# A nanobody against a ChrR-like cupin domain

The binder covers a short helix, the loops around it and parts of nearby strands on a ChrR-like cupin domain-containing protein from Bacteroidales. All structures and binding changes described here are computational predictions, not measurements.

Target: MADYIDLFDDSNWQMAPEYTSQARKKVLHDEGGLKIILLKLHAGFNLAPHSHLMSEQHVILKGEYEGEGQVFPEGSYRSFKAHQKHGPFKSKDGALILVIWGT

Starting nanobody: QVQLQESGGGLVQAGGSLRLSCAASGSTISDYIAGWYRQAPGKEREFVATILPDGSTNYADSVKGRFTISRDNAKNTVYLQMNSLKPEDTAVYYCAVVRLKDRYGPNAHPYWGQGTQVTVSS

Predicted complex (target, then binder):
């Protein structure tokens, strides 16, 4: 695992099939009950509403997405409690998002 | 653990049709999200289609109206019916599955097949 990652380096992506739309990811951290990924949403991204068992946080590093009918631009921070329903998510022109899961 | 085997690829003339199959073993995939992805030479792998356990689907704009994803849970198999094929559809096609309950969370683990070549000649 690298100690340094340029978050804006646009190479070496993994596909992210779990998002059911054109999305790519990099796993930045996955230890000690904390997982952090960098998530790239491609233009036209669309994800139906969902909920999950863990808390989740988003930091929007580039672009924007629409969540629950509201647009969240670059620089937005969002926090979702465990079991909190969220979505639908849409990104017309794409977005780069830091996604964090933890207790 | 899930193992996936794609089949049904080959050479076809533009305007033709192919049906790809993705047979799963090791575990039942009826509660998995399933999808098809493709990679043309020199390009990044891209999303083609997904199907959820409830039967809902999503397609890339470039294939809407031409491709249909489906599944047969009794055969533990996912299909991609490809109609009106174009030279631009030439790629290696990959099947992937992710357990529905683990999606969007830290435990998501996609399983991938080895791929099947589709070549569309003009």
């Amino acid at each position: 695992m690298a100690d340094y990652i340029d978050l804006f380096d646009d190479s070496n992506w993994q596909m992210a099939p779990e998002y059911t739309s054109q999305a790519r990811k990099k796993v930045l951290h996955d230890e000690g009950g904390l997982k952090i990924i960098l998530l790239k949403l491609h233009a036209g991204f669309n994800l139906a509403p969902h909920s999950h068992l863990m808390s989740e946080q988003h930091v929007i590093l580039k672009g924007e997405y629409e969540g629950e009918g509201q647009v969240f631009p670059e620089g937005s921070y969002r926090s979702f409690k465990a079991h909190q329903k969220h979505g639908p998510f849409k990104s017309k022109d794409g977005a780069l998002i830091l996604v964090i899961w933890g207790t | 653990q899930v193992q996936l085997q794609e089949s049904g690829g080959g050479l076809v003339q533009a305007g033709g049709s192919l049906r790809l199959s993705c047979a799963a073993s090791g575990s039942t995939i009826s509660d998995y999200i399933a999808g098809w992805y493709r990679q043309a030479p020199g390009k990044e792998r891209e999303f083609v289609a997904t199907i959820l356990p409830d039967g809902s689907t999503n397609y890339a704009d470039s294939v809407k109206g031409r491709f249909t994803i489906s599944r047969d849970n009794a055969k533990n198999t996912v299909y991609l019916q490809m109609n009106s094929l174009k030279p631009e559809d030439t790629a290696v096609y990959y099947c992937a599955v992710v357990r529905l309950k683990d999606r969007y969370g830290p435990n998501a683990h996609p399983y991938w097949g080895q791929g099947t070549q589709v070549t569309v000649s003009s």

Numbering runs sequentially along each chain, without an antibody scheme. The nanobody's framework lies against target Met15, Pro17 and Thr20 to Gln22, and forms a salt bridge with target Arg24. CDR1 and CDR2 meet at target Thr20. CDR3 crosses the target's helix, Pro17 to Tyr19, toward its His50 and Trp101.

All mutations are in the binder. Each variant is built on and compared with the best design so far, and its mutations are kept only if predicted binding improves.

## CDR3 at the helix and histidines

The first variant is V98H/P110L. Both original residues rest on target Pro17, and Val98 also touches target Glu18. With this pair, predicted affinity falls sharply. No reliable pose emerges, perhaps because larger side chains crowd the helix, though the two effects cannot be separated.

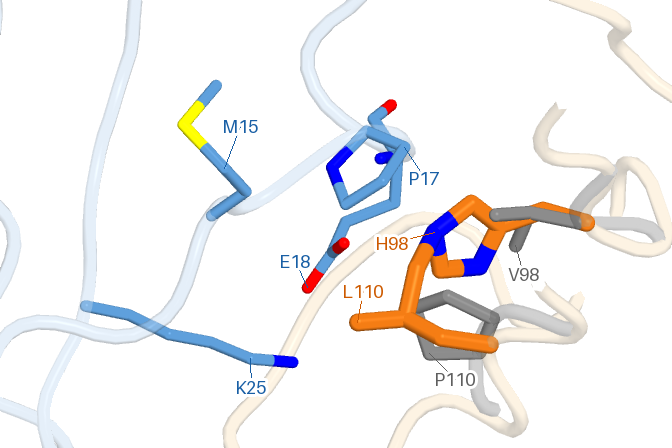
V98H/P110L laid onto the earlier pose near target Met15, Pro17 and Glu18, with old side chains gray, new ones orange and target residues blue. Throughout, dashed lines are the polar contacts of just the one model drawn; a bond that most other predictions lack is treated as absent in the text.

V98I/Y104F changes the same valine along with binder Tyr104, which lies against target Glu18, Tyr19, Leu47 and His50 and makes a backbone hydrogen bond to target Trp101. Modelled binding improves, and both mutations are kept. Ile98 touches target Glu18, while Phe104 gives up Leu47 and the hydrogen bond but packs against His52 and Trp101. A more hydrophobic fit may help, though neither mutation can be credited alone.

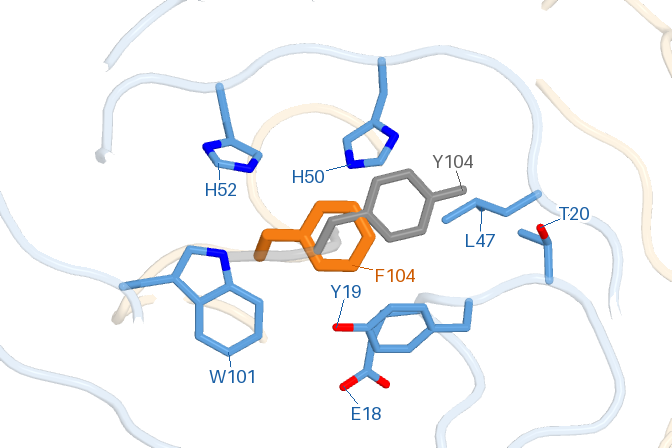
Y104F among target Glu18, Tyr19, His50, His52 and Trp101.

F104A removes the ring from among target Glu18, Tyr19, His50, His52 and Trp101. The predicted change in binding is an increase, and Ala104 is carried forward. It forms a backbone-to-backbone hydrogen bond with target Glu18 and a backbone hydrogen bond to His52, and packs against Tyr19, Leu47 and His50. Binder Arg103 now rests on target Thr20 and Leu47. A small side chain probably lets the loop's main chain settle closer.

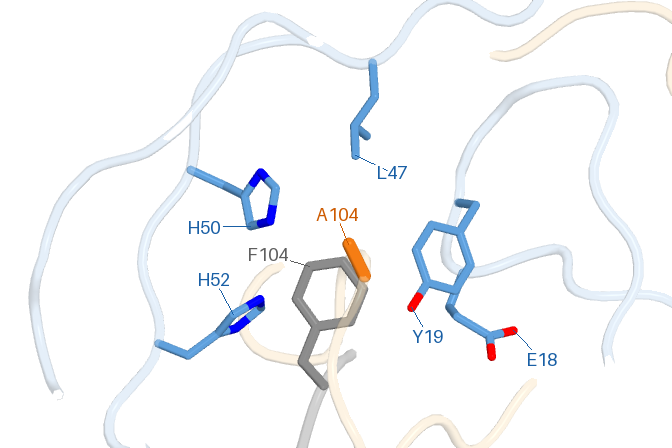
F104A, with the old binder laid onto the new pose, near target Glu18, Tyr19, Leu47, His50 and His52.

R103Y replaces that arginine, which also hydrogen-bonds to the backbone of target Pro49. Predicted affinity stays about where it was, so Arg103 remains. Tyr103 keeps the packing, adds target His50 and bonds to the target's Ala48 backbone instead. A long side chain with a polar tip seems to serve without a charge.

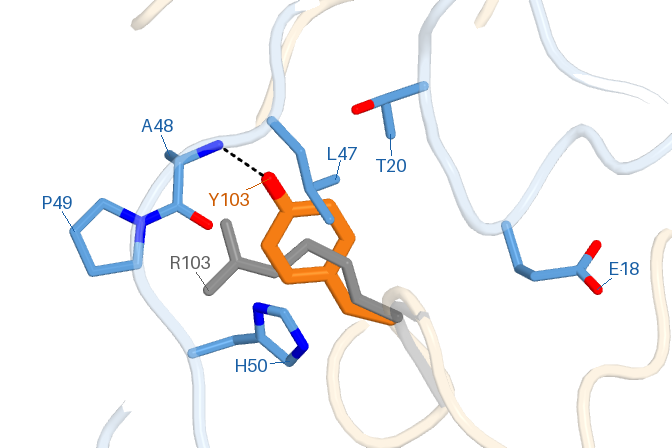
R103Y beside target Thr20, Leu47, Ala48, Pro49 and His50.

R103F/A104F alters both neighbours, which share contact with target Leu47. Modelled binding suffers badly, and the binder has no dependable placement. Phe103 cannot make a side-chain hydrogen bond and Phe104 restores the bulk whose removal helped, so either could contribute.

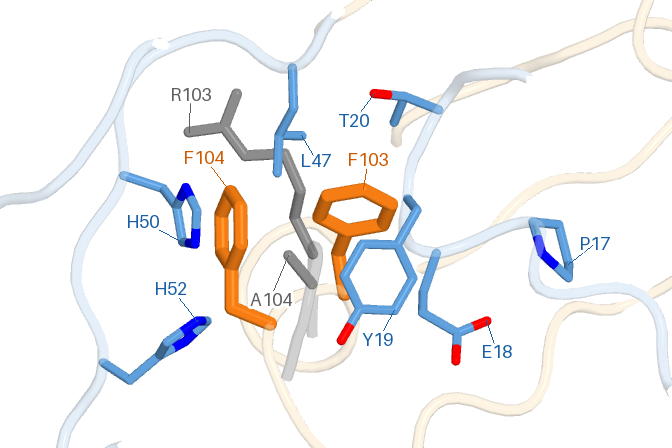
R103F/A104F laid onto the earlier pose near target Tyr19, Thr20, Leu47, His50 and His52.

## CDR1, CDR2 and the far side of CDR3

In I33H/N58S, the original isoleucine touches target Thr20, while the asparagine hydrogen-bonds to target Ser21 and the backbones of Thr20 and Asn46. The prediction is a large decrease in binding. His33 still meets Thr20, but Ser58 makes no lasting contact, and binder Phe47 and Thr50 lose interactions with the same loop. Serine may be too short, although the histidine could share responsibility.

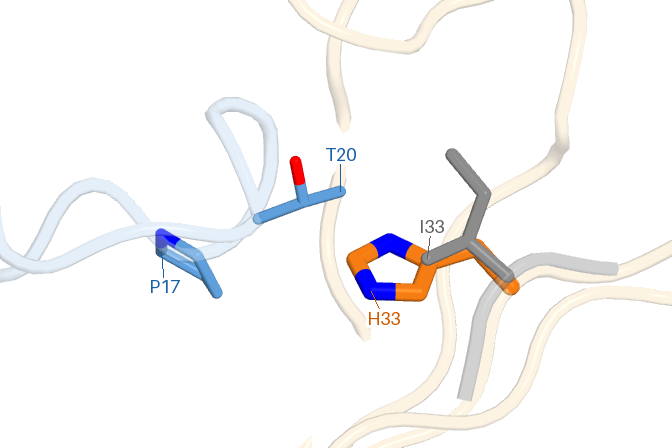
I33H near target Pro17 and Thr20.

G105N adds a side chain where glycine only grazes target Glu18, His52 and Trp101. Computed affinity drops steeply. Asn105 merely brushes Glu18 and His52, and binder Ala104 loses target Leu47. The loop may need glycine's small size or backbone freedom.

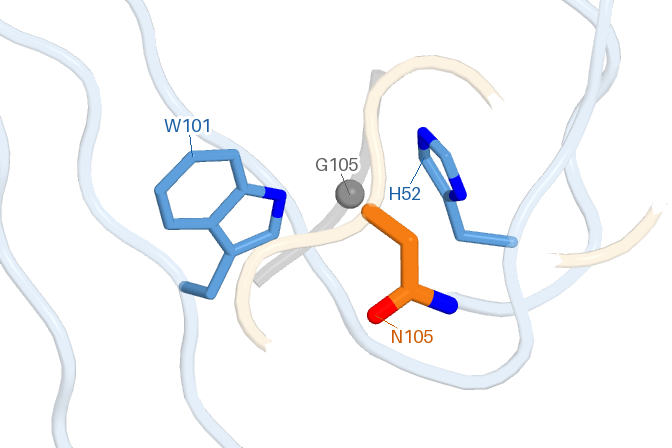
G105N near target His52 and Trp101.

Y59L/P110W changes a tyrosine in faint contact with target Gln22 and the proline on target Pro17. Predicted binding deteriorates greatly, with no trustworthy pose. Tryptophan may be too large against the helix, but its effect is not isolated.

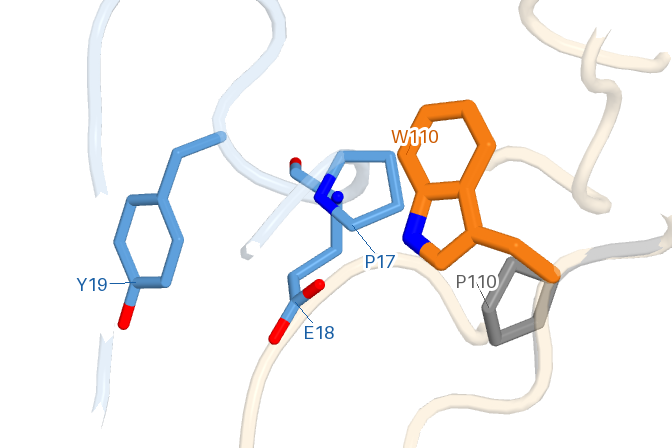
P110W laid onto the earlier pose near target Pro17, Glu18 and Tyr19.

In T50V/P106Y, the threonine packs against target Thr20 and bonds to its backbone. The proline lies on target Lys35 and Trp101, with a backbone hydrogen bond to Lys35. The computed change is a decrease in binding. Tyr106 keeps the proline's contacts and adds target Met54, while Val50 keeps only the packing. The missing hydroxyl or a less rigid CDR3 could be responsible.

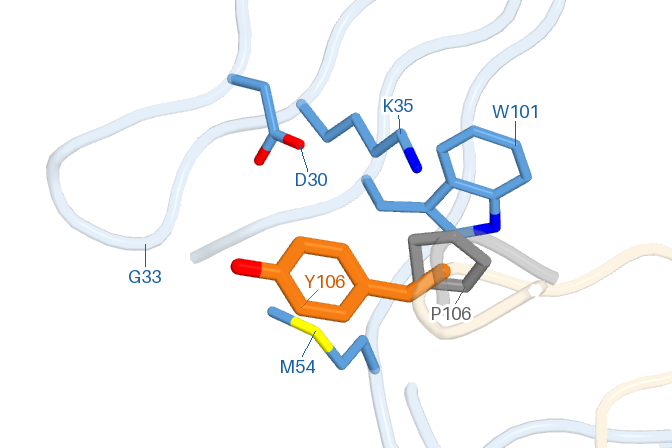
P106Y beside target Lys35, Met54 and Trp101.

G105N/P106Q changes the glycine near target His52 and the proline on target Lys35 and Trp101. Predicted affinity falls a long way. Gln106 preserves the proline's contacts and Asn105 packs against His52, but binder Ala104 again loses target Leu47. G105N alone does similar damage, so little can be concluded about glutamine.

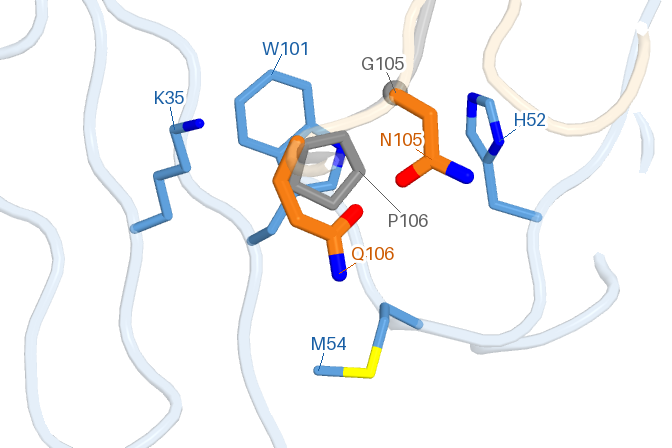
G105N/P106Q near target Lys35, His52, Met54 and Trp101.

I33T puts a smaller, more polar residue in place of the isoleucine on target Thr20. Modelled binding suffers severely. Thr33 still touches Thr20, but binder Ile98 loses target Pro17 and binder Arg103 loses target Leu47. Isoleucine's hydrophobic shape may help position CDR3.

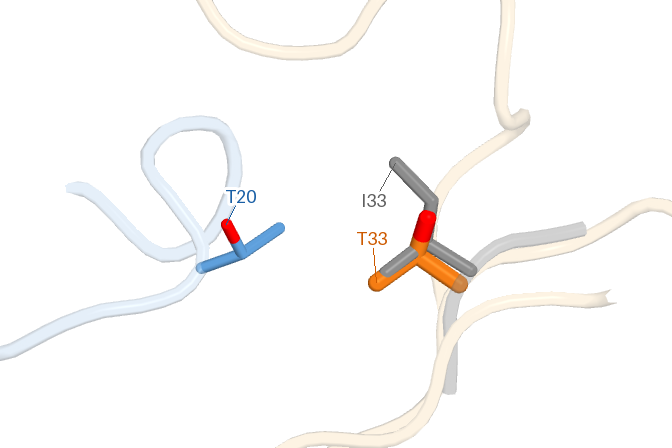
I33T beside target Thr20.

N58D/G105V replaces the asparagine bonded to target Thr20, Ser21 and Asn46, and the glycine near target His52. The prediction is a large loss of binding, with no credible pose. Aspartate cannot donate hydrogen bonds as the amide does, and valine restricts the backbone, so both are plausible causes.

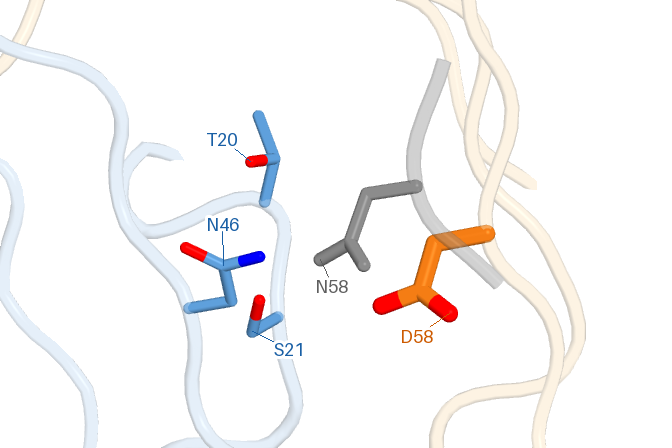
N58D near target Thr20, Ser21 and Asn46.

## Along the CDR3 loop

A104Y restores the starting residue where alanine bonds through its backbone to target Glu18 and His52. Predicted affinity falls heavily. Tyr104 packs against target Tyr19, Leu47, His50 and His52 and makes a backbone bond to Trp101, but alanine's hydrogen bonds disappear. Binder Arg103 also loses target Thr20 and Leu47, supporting the idea that a ring here displaces the loop.

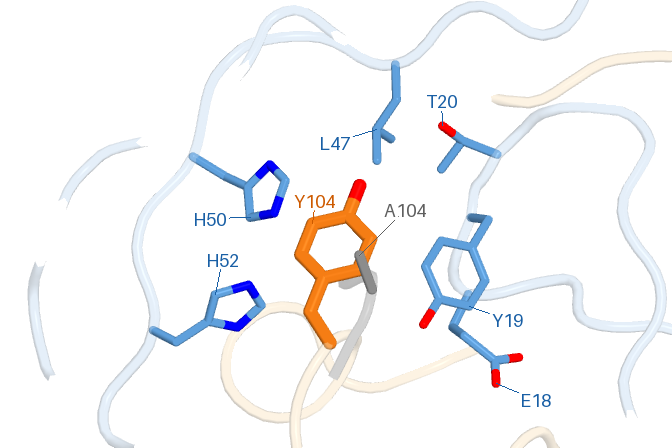
A104Y among target Glu18, Tyr19, Leu47, His50 and His52.

A108L/P110S changes the residues resting on target Glu18 and Pro17, respectively. Computed binding is much weaker, and the pose is uncertain. Leucine may crowd the helix, or serine may loosen the loop.

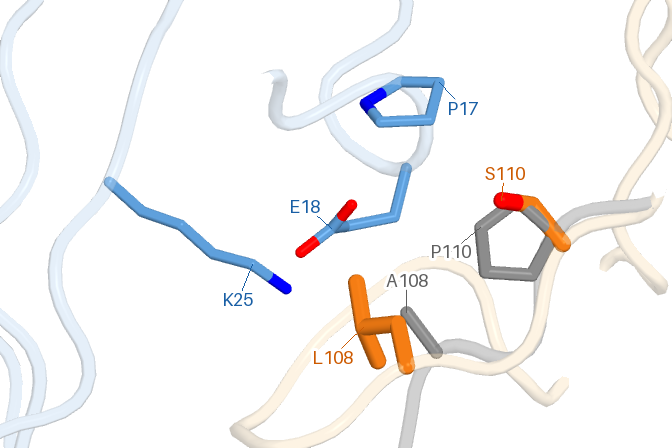
A108L/P110S laid onto the earlier pose near target Pro17 and Glu18.

R103L/P106L replaces the arginine bonded to target Pro49 and the proline on target Lys35 and Trp101. The predicted change is a large decrease, without a reliable pose. Losing either the polar tip or the proline's rigidity might account for it.

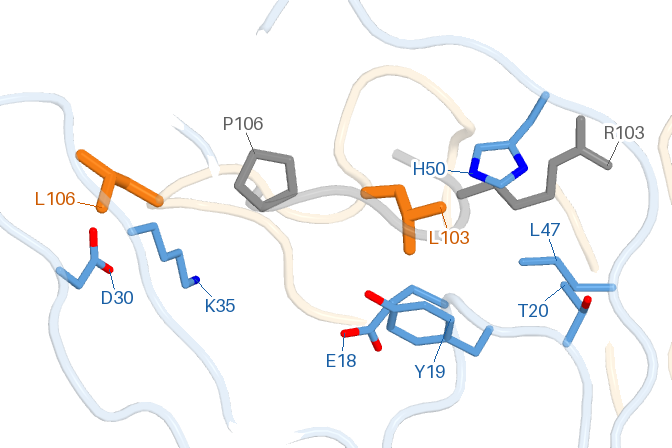
R103L/P106L laid onto the earlier pose near target Thr20, Lys35, Leu47 and His50.

D102R reverses the charge of a residue that scarcely contacts target Glu18. Modelled affinity drops sharply, and no convincing pose is found. The contacts do not explain this, though the aspartate may support the loop's shape.

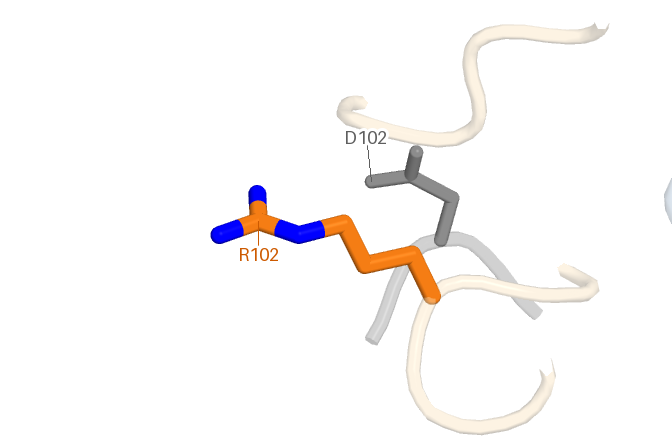
D102R, with no target residue close enough to be drawn.

## The interface as a whole

The best design overall carries V98I and Y104A. It is predicted to bind far better than the starting nanobody, with moderate confidence in the modelled interface.

Final nanobody: QVQLQESGGGLVQAGGSLRLSCAASGSTISDYIAGWYRQAPGKEREFVATILPDGSTNYADSVKGRFTISRDNAKNTVYLQMNSLKPEDTAVYYCAVIRLKDRAGPNAHPYWGQGTQVTVSS

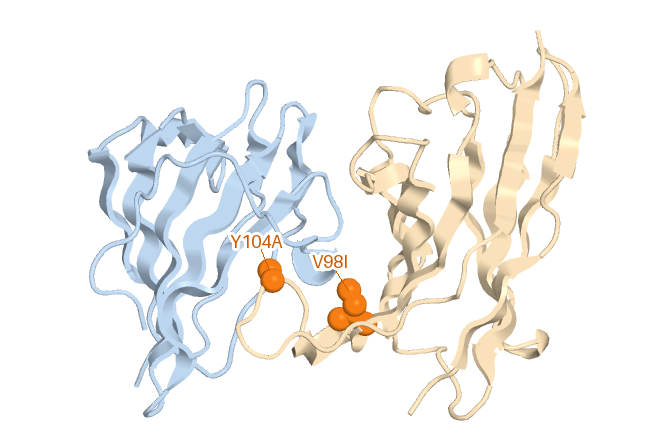
The final complex, with the target pale blue, the binder pale orange and side chains that differ from the start as orange spheres.

The predictions favor a CDR3 whose backbone lies close to target Glu18 and His52, with alanine at binder position 104 and glycine at 105. Binder position 103 suits a long, polar-tipped residue, arginine or tyrosine, across target Thr20 and Leu47. Binder Ile33 is preferred on target Thr20, and Asp102 is worth keeping despite its slight contact.

Evidence from paired mutations is less certain. It supports compact nonpolar residues on the target's helix (binder Ile98, Ala108 and Pro110), binder Pro106 on target Trp101, and hydrogen-bond donors at binder Thr50 and Asn58 facing the target's Thr20 loop. The framework contacts, including the salt bridge from binder Glu44 to target Arg24, are present in the final design but untested.

The predictions argue most directly against a ring at binder position 104, asparagine at 105, threonine at 33 and arginine at 102. Extra side-chain contact appears to be worth less on this surface than a closely seated loop.